Client: The target site has a tryptophan on a strand, with a helix and several loops also contributing. What are we working with?

Consultant: A DUF3293 domain-containing protein from Polynucleobacter, possibly just one domain of it, and a helical minibinder of 85 residues. Every structure and outcome here is computed, with no assay behind it.

Client: The target sequence is: MNFQRIYQKAHYSVLVPSVSGQDIELGFRIDESNQQIEELLTKHQRSTACFITASNPNGQRIDEQKNEARMKELETFIQEKQLPYYFGQGGDPKGAWIEKSLLVVGIELGDADQLARHFEQNAIVWLQRGLAPALRWYI

The starting binder is: MSEEEREERRARELARLLAERRREGREKHGEDLTLPELMFEIAEELETEEEIAAYKRAAAAMDAALDKAGGDEEKFEEYLDELDQ

Computed backbone of the complex, before any changes:
């Protein structure tokens, strides 16, 4: 499977609370500068974030109950590190397939790499202040 | 023909197109493109609500076929090949 083609074309989004009390869906794409992402990083006074899933290891669809357990394990790790995070999703351009994900703000790159390898993920989206969203590959 | 029947026909036509594109990629370019790869390729080109609805129905049918195949990739590929004939 050509994961570069899929991940490059995917639509990514996170749910961010707003001042109105409604959650706002913040969408972003690989290699497209995003002011809302920049503002989110500034809000947390951080320069980096990762967008990561524990679901579907090696890009292979698995049982939903197993994916839920994997996502809970990921969330628990982030909570133990006391890092801010948002629920998100990645998927095809028209919303036929959706994969639950987390946007983790202020995570160190080494920890992000460790998580990605532990959950056997092909890539994460690495977010840096001043740069467009970028794929970081482990295959 | 009812509206539902027309949309089902469009979904089957889209599924047939996806199967053809997968077969062509294998034979012509030596590429082993999966249905998700093909769906991502087509998705950017869809513009109307009818096209997007047909795409989503085709995706749902494909997910059902994957579940029915029970992880047996050969069975799933047989379903795809049958659409070409």
């Amino acid at each position: 499977m050509n994961f570069q083609r899929i991940y490059q074309k995917a639509h990514y989004s996170v749910l961010v609370p707003s001042v109105s009390g409604q959650d706002i869906e913040l969408g972003f794409r690989i290699d497209e500068s995003n002011q809302q992402i920049e503002e989110l990083l500034t809000k947390h006074q951080r320069s980096t974030a990762c967008f990561i899933t524990a679901s579907n290891p090696n890009g292979q669809r698995i049982d939903e109950q197993k994916n839920e357990a994997r996502m809970k394990e990921l969330e628990t790790f982030i909570q133990e590190k006391q890092l801010p995070y948002y629920f998100g999703q990645g998927g095809d351009p028209k919303g036929a397939w959706i994969e639950k994900s987390l946007l983790v703000v202020g995570i160190e790159l080494g920890d992000a790499d460790q998580l990605a390898r532990h959950f056997e993920q092909n890539a994460i989206v690495w977010l840096q202040r001043g740069l467009a969203p970028a794929l970081r590959w482990y295959i | 023909m009812s509206e539902e029947e027309r949309e089902e026909r469009r979904a089957r036509e889209l599924a047939r197109l996806l199967a053809e594109r997968r077969r062509e990629g294998r034979e012509k370019h030596g590429e082993d493109l999966t249905l998700p790869e093909l769906m991502f390729e087509i998705a950017e080109e869809l513009e109307t609500e009818e096209e997007i609805a047909a795409y989503k129905r085709a995706a749902a049918a494909m997910d059902a076929a994957l579940d029915k195949a029970g992880g047996d990739e050969e069975k799933f590929e047989e379903y795809l090949d049958e659409l070409d004939q």

Take Leu33Gly/Glu37Asn/Glu41Ser. Binder Leu33, in a loop, grazes target Arg5. On the second helix, Glu37 contacts target Met1, Asn2 and Ile6, and Glu41 forms a salt bridge with Arg5. Stronger binder, weaker, or no change?

Consultant: Much weaker, by prediction, so the start remains our working design. The variant has no reliable docked position. Shorter side chains may forfeit contacts and glycine may loosen the loop, but these effects cannot be separated.

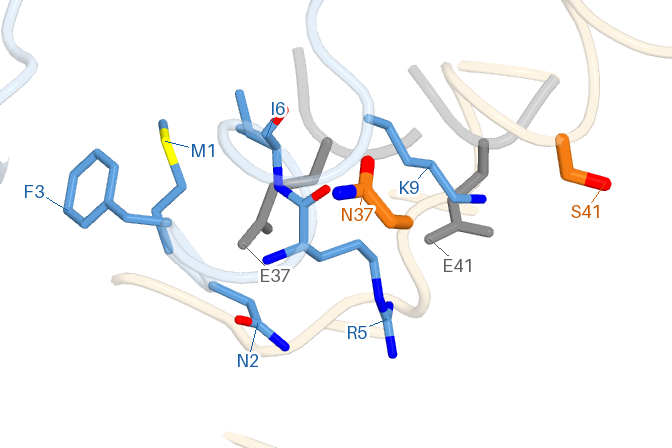
Glu37Asn/Glu41Ser on the earlier pose near target Met1, Asn2, Arg5 and Ile6, with old side chains gray, new ones orange and target residues blue. Throughout, dashed lines are the polar contacts of just the one model drawn; a bond that most other predictions lack is treated as absent in the text.

Client: Were the binder to carry only Glu41Pro, replacing that partner of target Arg5, how would it fare?

Consultant: Likely far better, and it becomes the working design. Pro41 makes no lasting contact, but the binder shifts. Its Asp32 gains a backbone hydrogen bond to target Gln60, and Thr34 meets target Phe3 and Gly59, while Glu37 lets go of target Asn2 and Ile6. Proline restricts the backbone and may reshape the helix to suit this placement.

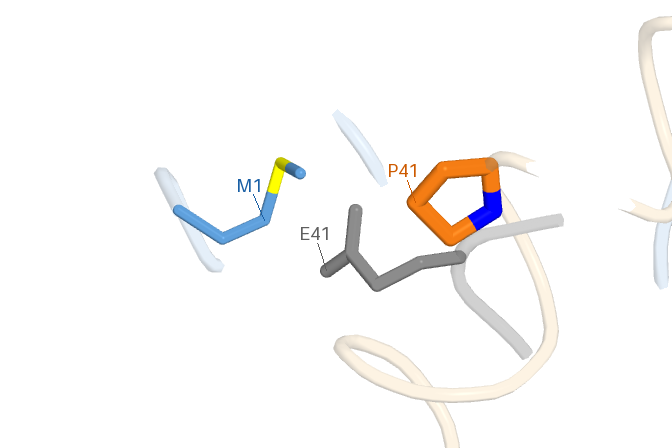
Glu41Pro near target Met1, with the old binder laid onto the new pose.

Client: How would you categorise Ala59Val? That third-helix alanine now has no consistent target contact.

Consultant: Affinity-neutral in the prediction, so we keep alanine. Valine brushes target Trp97, perhaps too lightly to matter, while binder Phe40 loses target Lys9 and Glu44 loses its salt bridge to target Arg5.

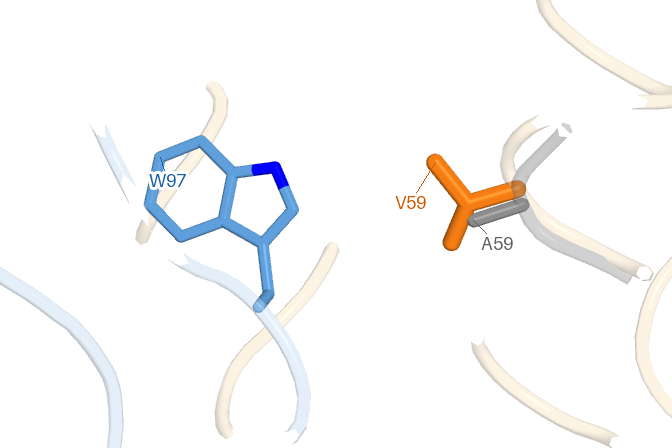
Ala59Val beside target Trp97.

Client: Is Glu31Arg/Pro36Phe/Glu44Asp an upgrade? Loop residue Glu31 has no stable contact. On the second helix, Pro36 rests against target Ile6, Tyr7 and Trp97, and Glu44 pairs with target Arg5 and Lys9.

Consultant: Yes, a predicted upgrade, and all three carry forward. Arg31 skims target Phe3, Phe36 keeps proline's partners and adds target Glu99, and Asp44 retains the Lys9 salt bridge. The binder also gains contact between Ala43 and target Ala96. An aromatic ring plausibly fills the largely hydrophobic patch better, but no single mutation can take the credit.

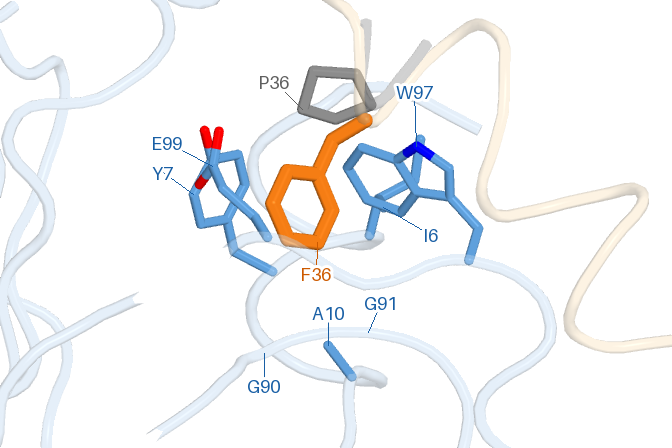
Pro36Phe among target Ile6, Tyr7, Trp97 and Glu99.

Client: Which bin does His29Phe fall into: stronger, weaker or unchanged? This first-helix histidine has no regular target partner.

Consultant: A far weaker binder, as modelled. Phenylalanine finds no partner either, and binder Ala43 loses target Ala96. The contacts do little to explain so large a drop.

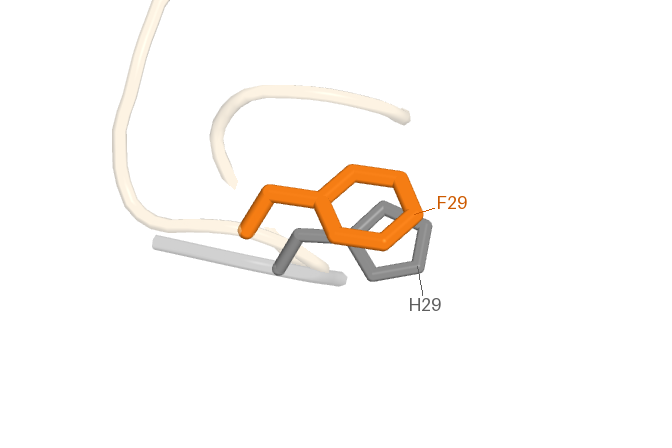
His29Phe, with the old binder laid onto the new pose and no target residue close enough to draw.

Client: How would His29Phe/Phe40Ala/Tyr55Gln fare? Besides that histidine, it replaces Phe40, which lies against target Ile6, Lys9, Ala10, Gly91 and Asp92, and third-helix Tyr55, which contacts target Ala96.

Consultant: Likely far worse than the working design. Phe29 now reaches target Phe3, but Ala40 keeps only Ile6, and Gln55 hardly meets Ala96. Removing the rings at 40 and 55 probably leaves gaps, though His29Phe is already damaging alone.

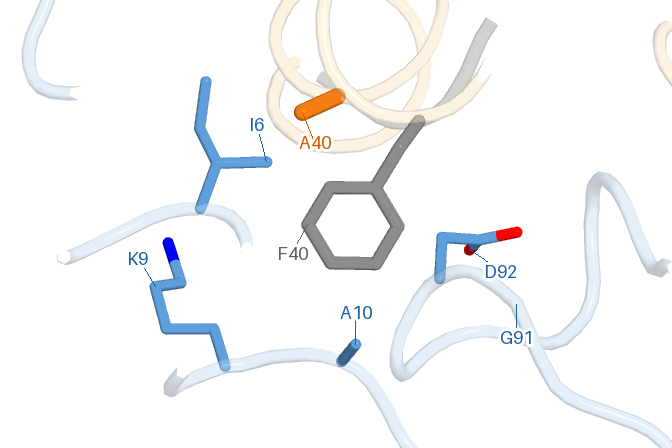
Phe40Ala facing target Ile6, Lys9, Ala10, Gly91 and Asp92.

Client: What category fits Asp32Leu? The loop aspartate is only lightly in touch with target Gln60.

Consultant: Strongly affinity-reducing, according to the prediction, with no trustworthy binding pose. Aspartate often stabilises turns by hydrogen bonding to nearby backbone, which leucine cannot do, so the loop's shape may be at stake.

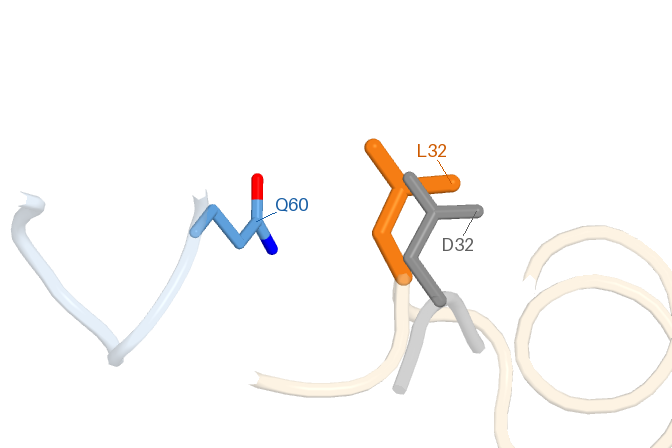
Asp32Leu near target Gln60.

Client: Is Tyr55Gln alone an upgrade, given that the tyrosine leans on target Ala96?

Consultant: No, a large predicted downgrade, and the binder's placement becomes uncertain. A flexible, polar glutamine probably cannot replace the broad ring, either against the target loop or among the binder's own helices.

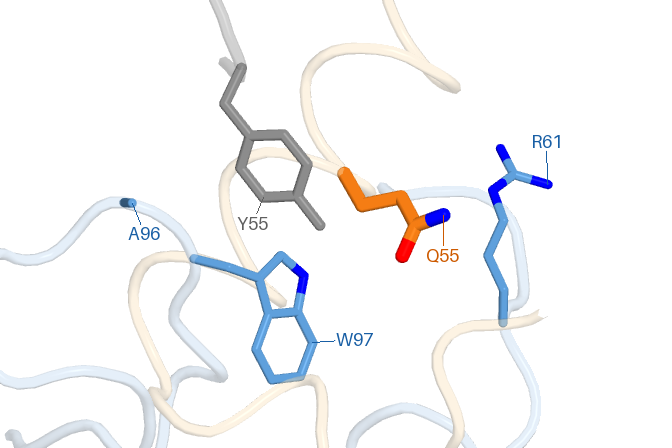
Tyr55Gln on the earlier pose, near target Arg61, Ala96 and Trp97.

Client: Sort Met39Leu into a bin. The methionine, on the second helix, sits against target Trp97.

Consultant: Predicted to bind much more weakly. Leucine still touches Trp97, but its neighbours rearrange. Binder Glu37 gains a hydrogen bond to target Tyr7, while Phe36 loses target Ile6 and Ala43 loses target Asp92 and Ala96. Unbranched methionine may mould to the tryptophan in a way that branched leucine cannot.

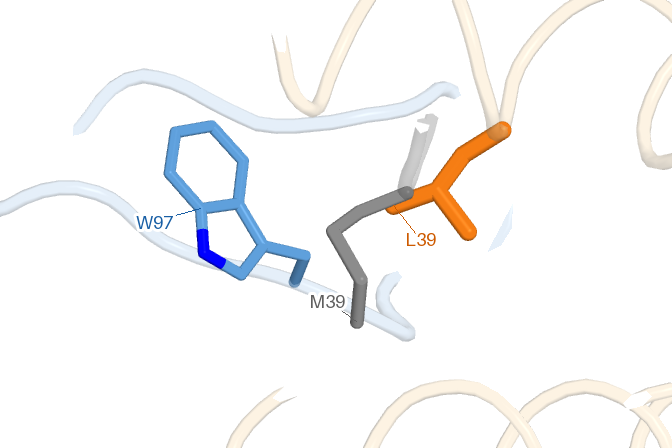
Met39Leu against target Trp97.

Client: And how would the binder do with Leu33Tyr? Leu33 now makes a backbone hydrogen bond to target Gln60.

Consultant: Far worse is the expectation. Tyrosine keeps that bond and adds contact with target Phe3, though binder Ala43 loses target Ala96. The contacts give no clear cause, and an added aromatic contact evidently does not guarantee a better prediction.

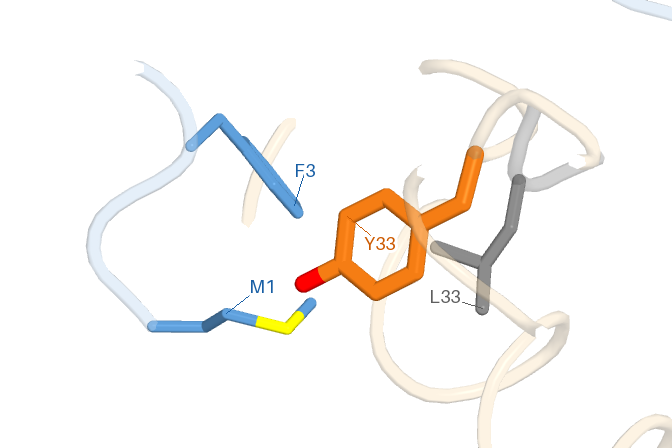
Leu33Tyr near target Met1 and Phe3.

Client: Is Glu78Lys affinity-enhancing, reducing or neutral? Glu78 is on the fourth helix, with no persistent target contact.

Consultant: Neutral, as computed, so glutamate stays. Lysine makes no contact either, which probably explains why the charge reversal is tolerated. A like-charge approach between binder Asp67 and target Asp63 disappears without evident benefit.

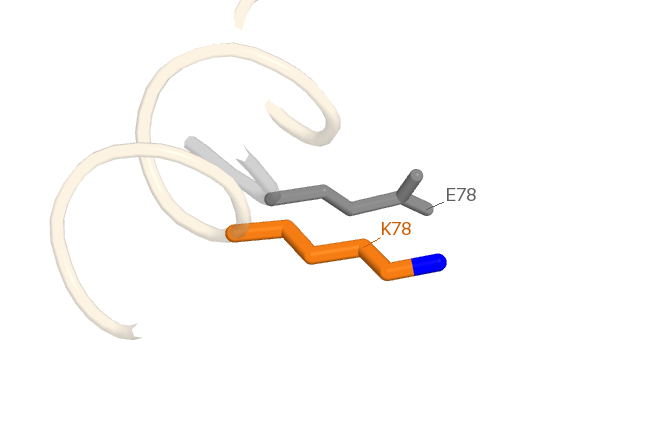
Glu78Lys, with no target residue close enough to draw.

Client: Does Leu46Phe count as an upgrade? The leucine, in the loop after the second helix, just grazes target Lys94 and Ala96.

Consultant: No, it is a steep downgrade in the prediction, with no convincing pose. Such light contact suggests that leucine matters mainly within the binder, where a different shape could disturb packing.

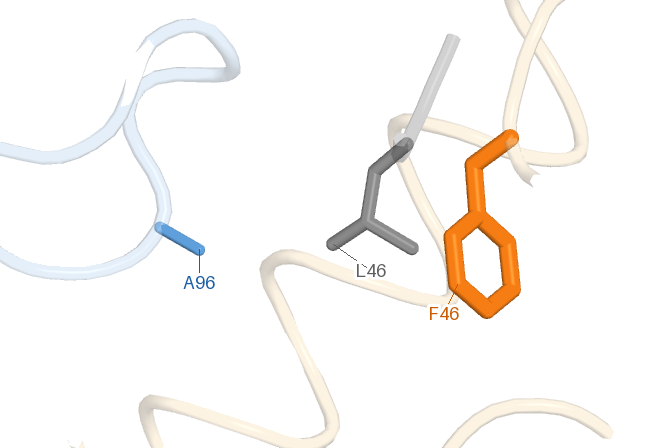
Leu46Phe near target Ala96.

Client: Where would you sort Leu46Ile/Tyr55Gln/Ala59Val? Leu46 skims target Lys94 and Ala96, Tyr55 rests on Ala96, and Ala59 has no firm contact.

Consultant: Among the much weaker predicted binders, again without a dependable pose. Tyr55Gln does that alone, while Ala59Val was neutral in an earlier design, so we learn little about isoleucine at 46.

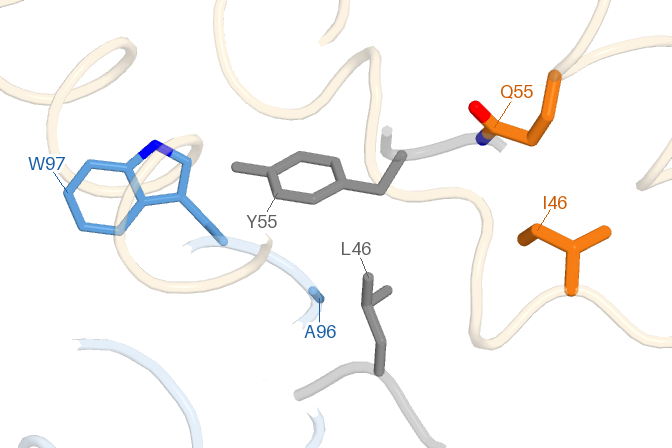
Leu46Ile/Tyr55Gln on the earlier pose, near target Ala96 and Trp97.

Client: How would Ile52Leu compare with the working design? This third-helix isoleucine contacts target Lys94 and Ala96.

Consultant: Likely far worse, and no clear docking emerges. The side chains have the same size but branch at different carbons, so the fit here appears to depend on shape as well as hydrophobicity.

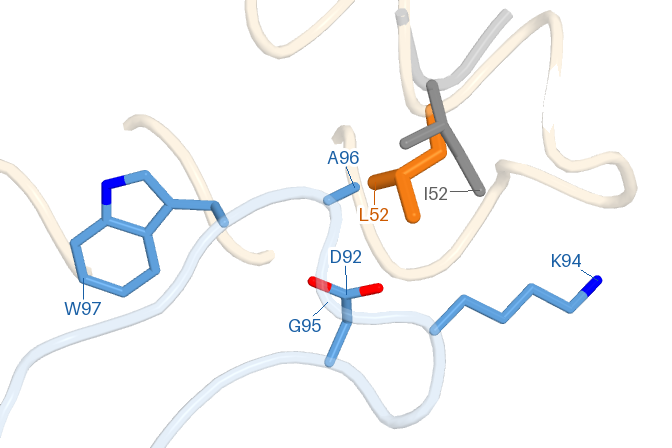
Ile52Leu on the earlier pose, near target Asp92, Lys94, Ala96 and Trp97.

Client: Categorise Phe36Trp. The phenylalanine touches target Ile6, Tyr7, Trp97 and Glu99.

Consultant: Affinity-enhancing by prediction, making it the new working design. Tryptophan keeps those partners, extends to target Ala10, Gly90 and Gly91, and hydrogen bonds to Glu99. Binder Phe40 also gains target Met1. The glycines, lacking side chains, probably leave room for the larger ring, whose NH offers the glutamate a donor that phenylalanine lacks.

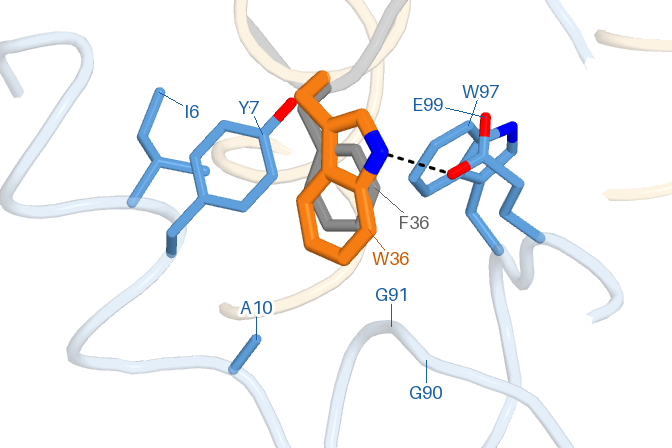
Phe36Trp among target Ile6, Tyr7, Ala10, Gly90, Gly91, Trp97 and Glu99.

Client: Would Phe40Ile be an upgrade? Phe40 now spans target Met1, Ile6, Lys9, Ala10, Gly91 and Asp92.

Consultant: No, a major downgrade, as modelled. Isoleucine holds Ile6, Gly91 and Asp92 but misses the rest. Binder Trp36 also loses target Ile6 and Asp32 loses its bond to target Gln60, and new contacts elsewhere do not compensate. The position seems to need the reach of a flat ring, consistent with the earlier alanine variant.

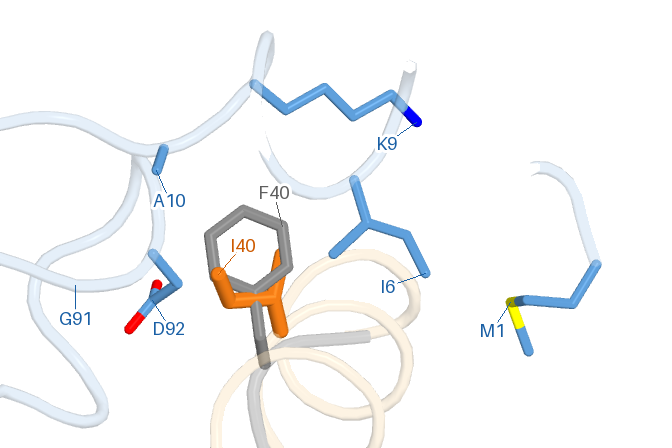
Phe40Ile facing target Met1, Ile6, Lys9, Ala10, Gly91 and Asp92.

Client: Stronger, weaker or unchanged for Leu35Gln? Early in the second helix, Leu35 nestles against target Asn56, Arg61 and Trp97, with a backbone-to-backbone hydrogen bond to Gly59.

Consultant: Much weaker is the prediction. The binder moves, and glutamine keeps no stable contact. Despite its polar neighbours, leucine probably anchors the helix through nonpolar packing against the tryptophan ring and the arginine's carbon chain.

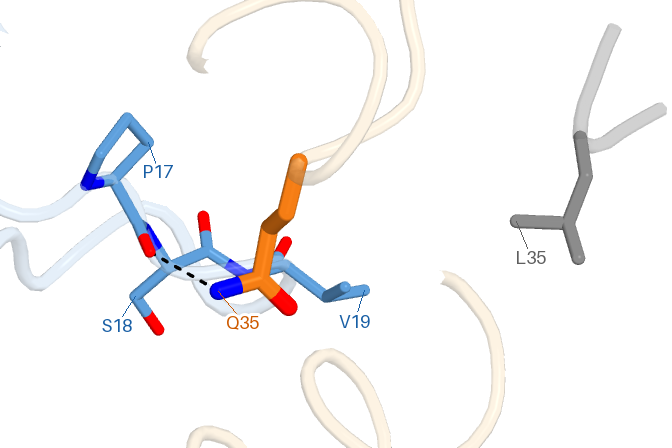
Leu35Gln near target Pro17, Ser18 and Val19, with the old binder laid onto the new pose.

Client: Were the binder to carry Trp36Arg, how would it fare? Trp36 fills the space between target Ile6, Tyr7, Gly90, Gly91 and Trp97, and bonds to Glu99.

Consultant: Likely far worse, with no credible pose. Arginine could in principle pair with Glu99, but it would probably bury a charge among hydrophobic groups while filling the space poorly.

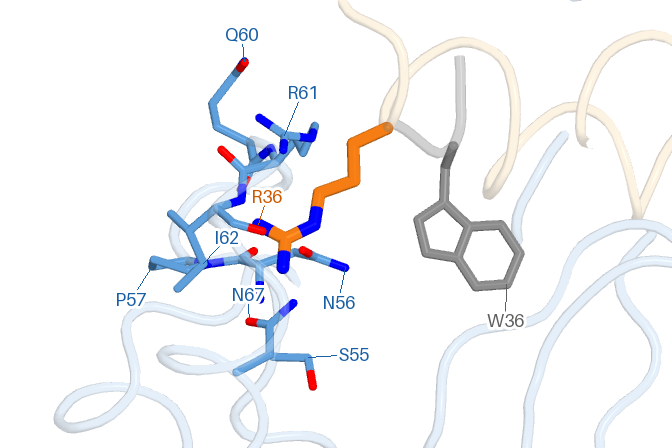
Trp36Arg on the earlier pose, with target Asn56, Pro57, Gln60 and Arg61 drawn.

Client: Which design comes out best overall?

Consultant: The one carrying Glu31Arg/Pro36Trp/Glu41Pro/Glu44Asp. It is predicted to bind far better than the start, with a confidently modelled interface.

Its sequence is: MSEEEREERRARELARLLAERRREGREKHGRDLTLWELMFPIADELETEEEIAAYKRAAAAMDAALDKAGGDEEKFEEYLDELDQ

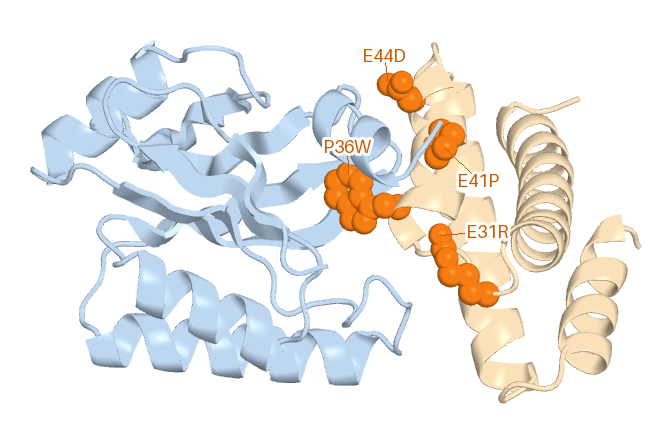
The whole final complex, with the target pale blue, the binder pale orange and side chains that differ from the start as orange spheres.

Client: So what does this target want from a binder?

Consultant: The predictions favor a hydrophobic face centred on the binder's second helix. Position 36 does best with tryptophan, filling the hollow by target Tyr7 and Gly91 and hydrogen bonding to Glu99. Position 40 favors phenylalanine across target Ile6, Lys9 and Ala10. Leu35 and Met39 enclose target Trp97, while Ile52 and Tyr55 cover the loop around target Ala96. Proline at 41 appears to help indirectly, by changing how the binder sits.

At the rim, binder Asp44 pairs with target Lys9, and binder Asp63 and Asp67 with target Arg61, though no variant isolates the value of those salt bridges.

The predictions argue against a polar residue at 35, a positive charge at 36, and losing the rings at 40 or 55. Even conservative swaps to leucine at 39 and 52 fare badly. His29, Asp32, Leu33 and Leu46 are best left alone too, since a residue that scarcely touches the target may still help hold the binder in shape.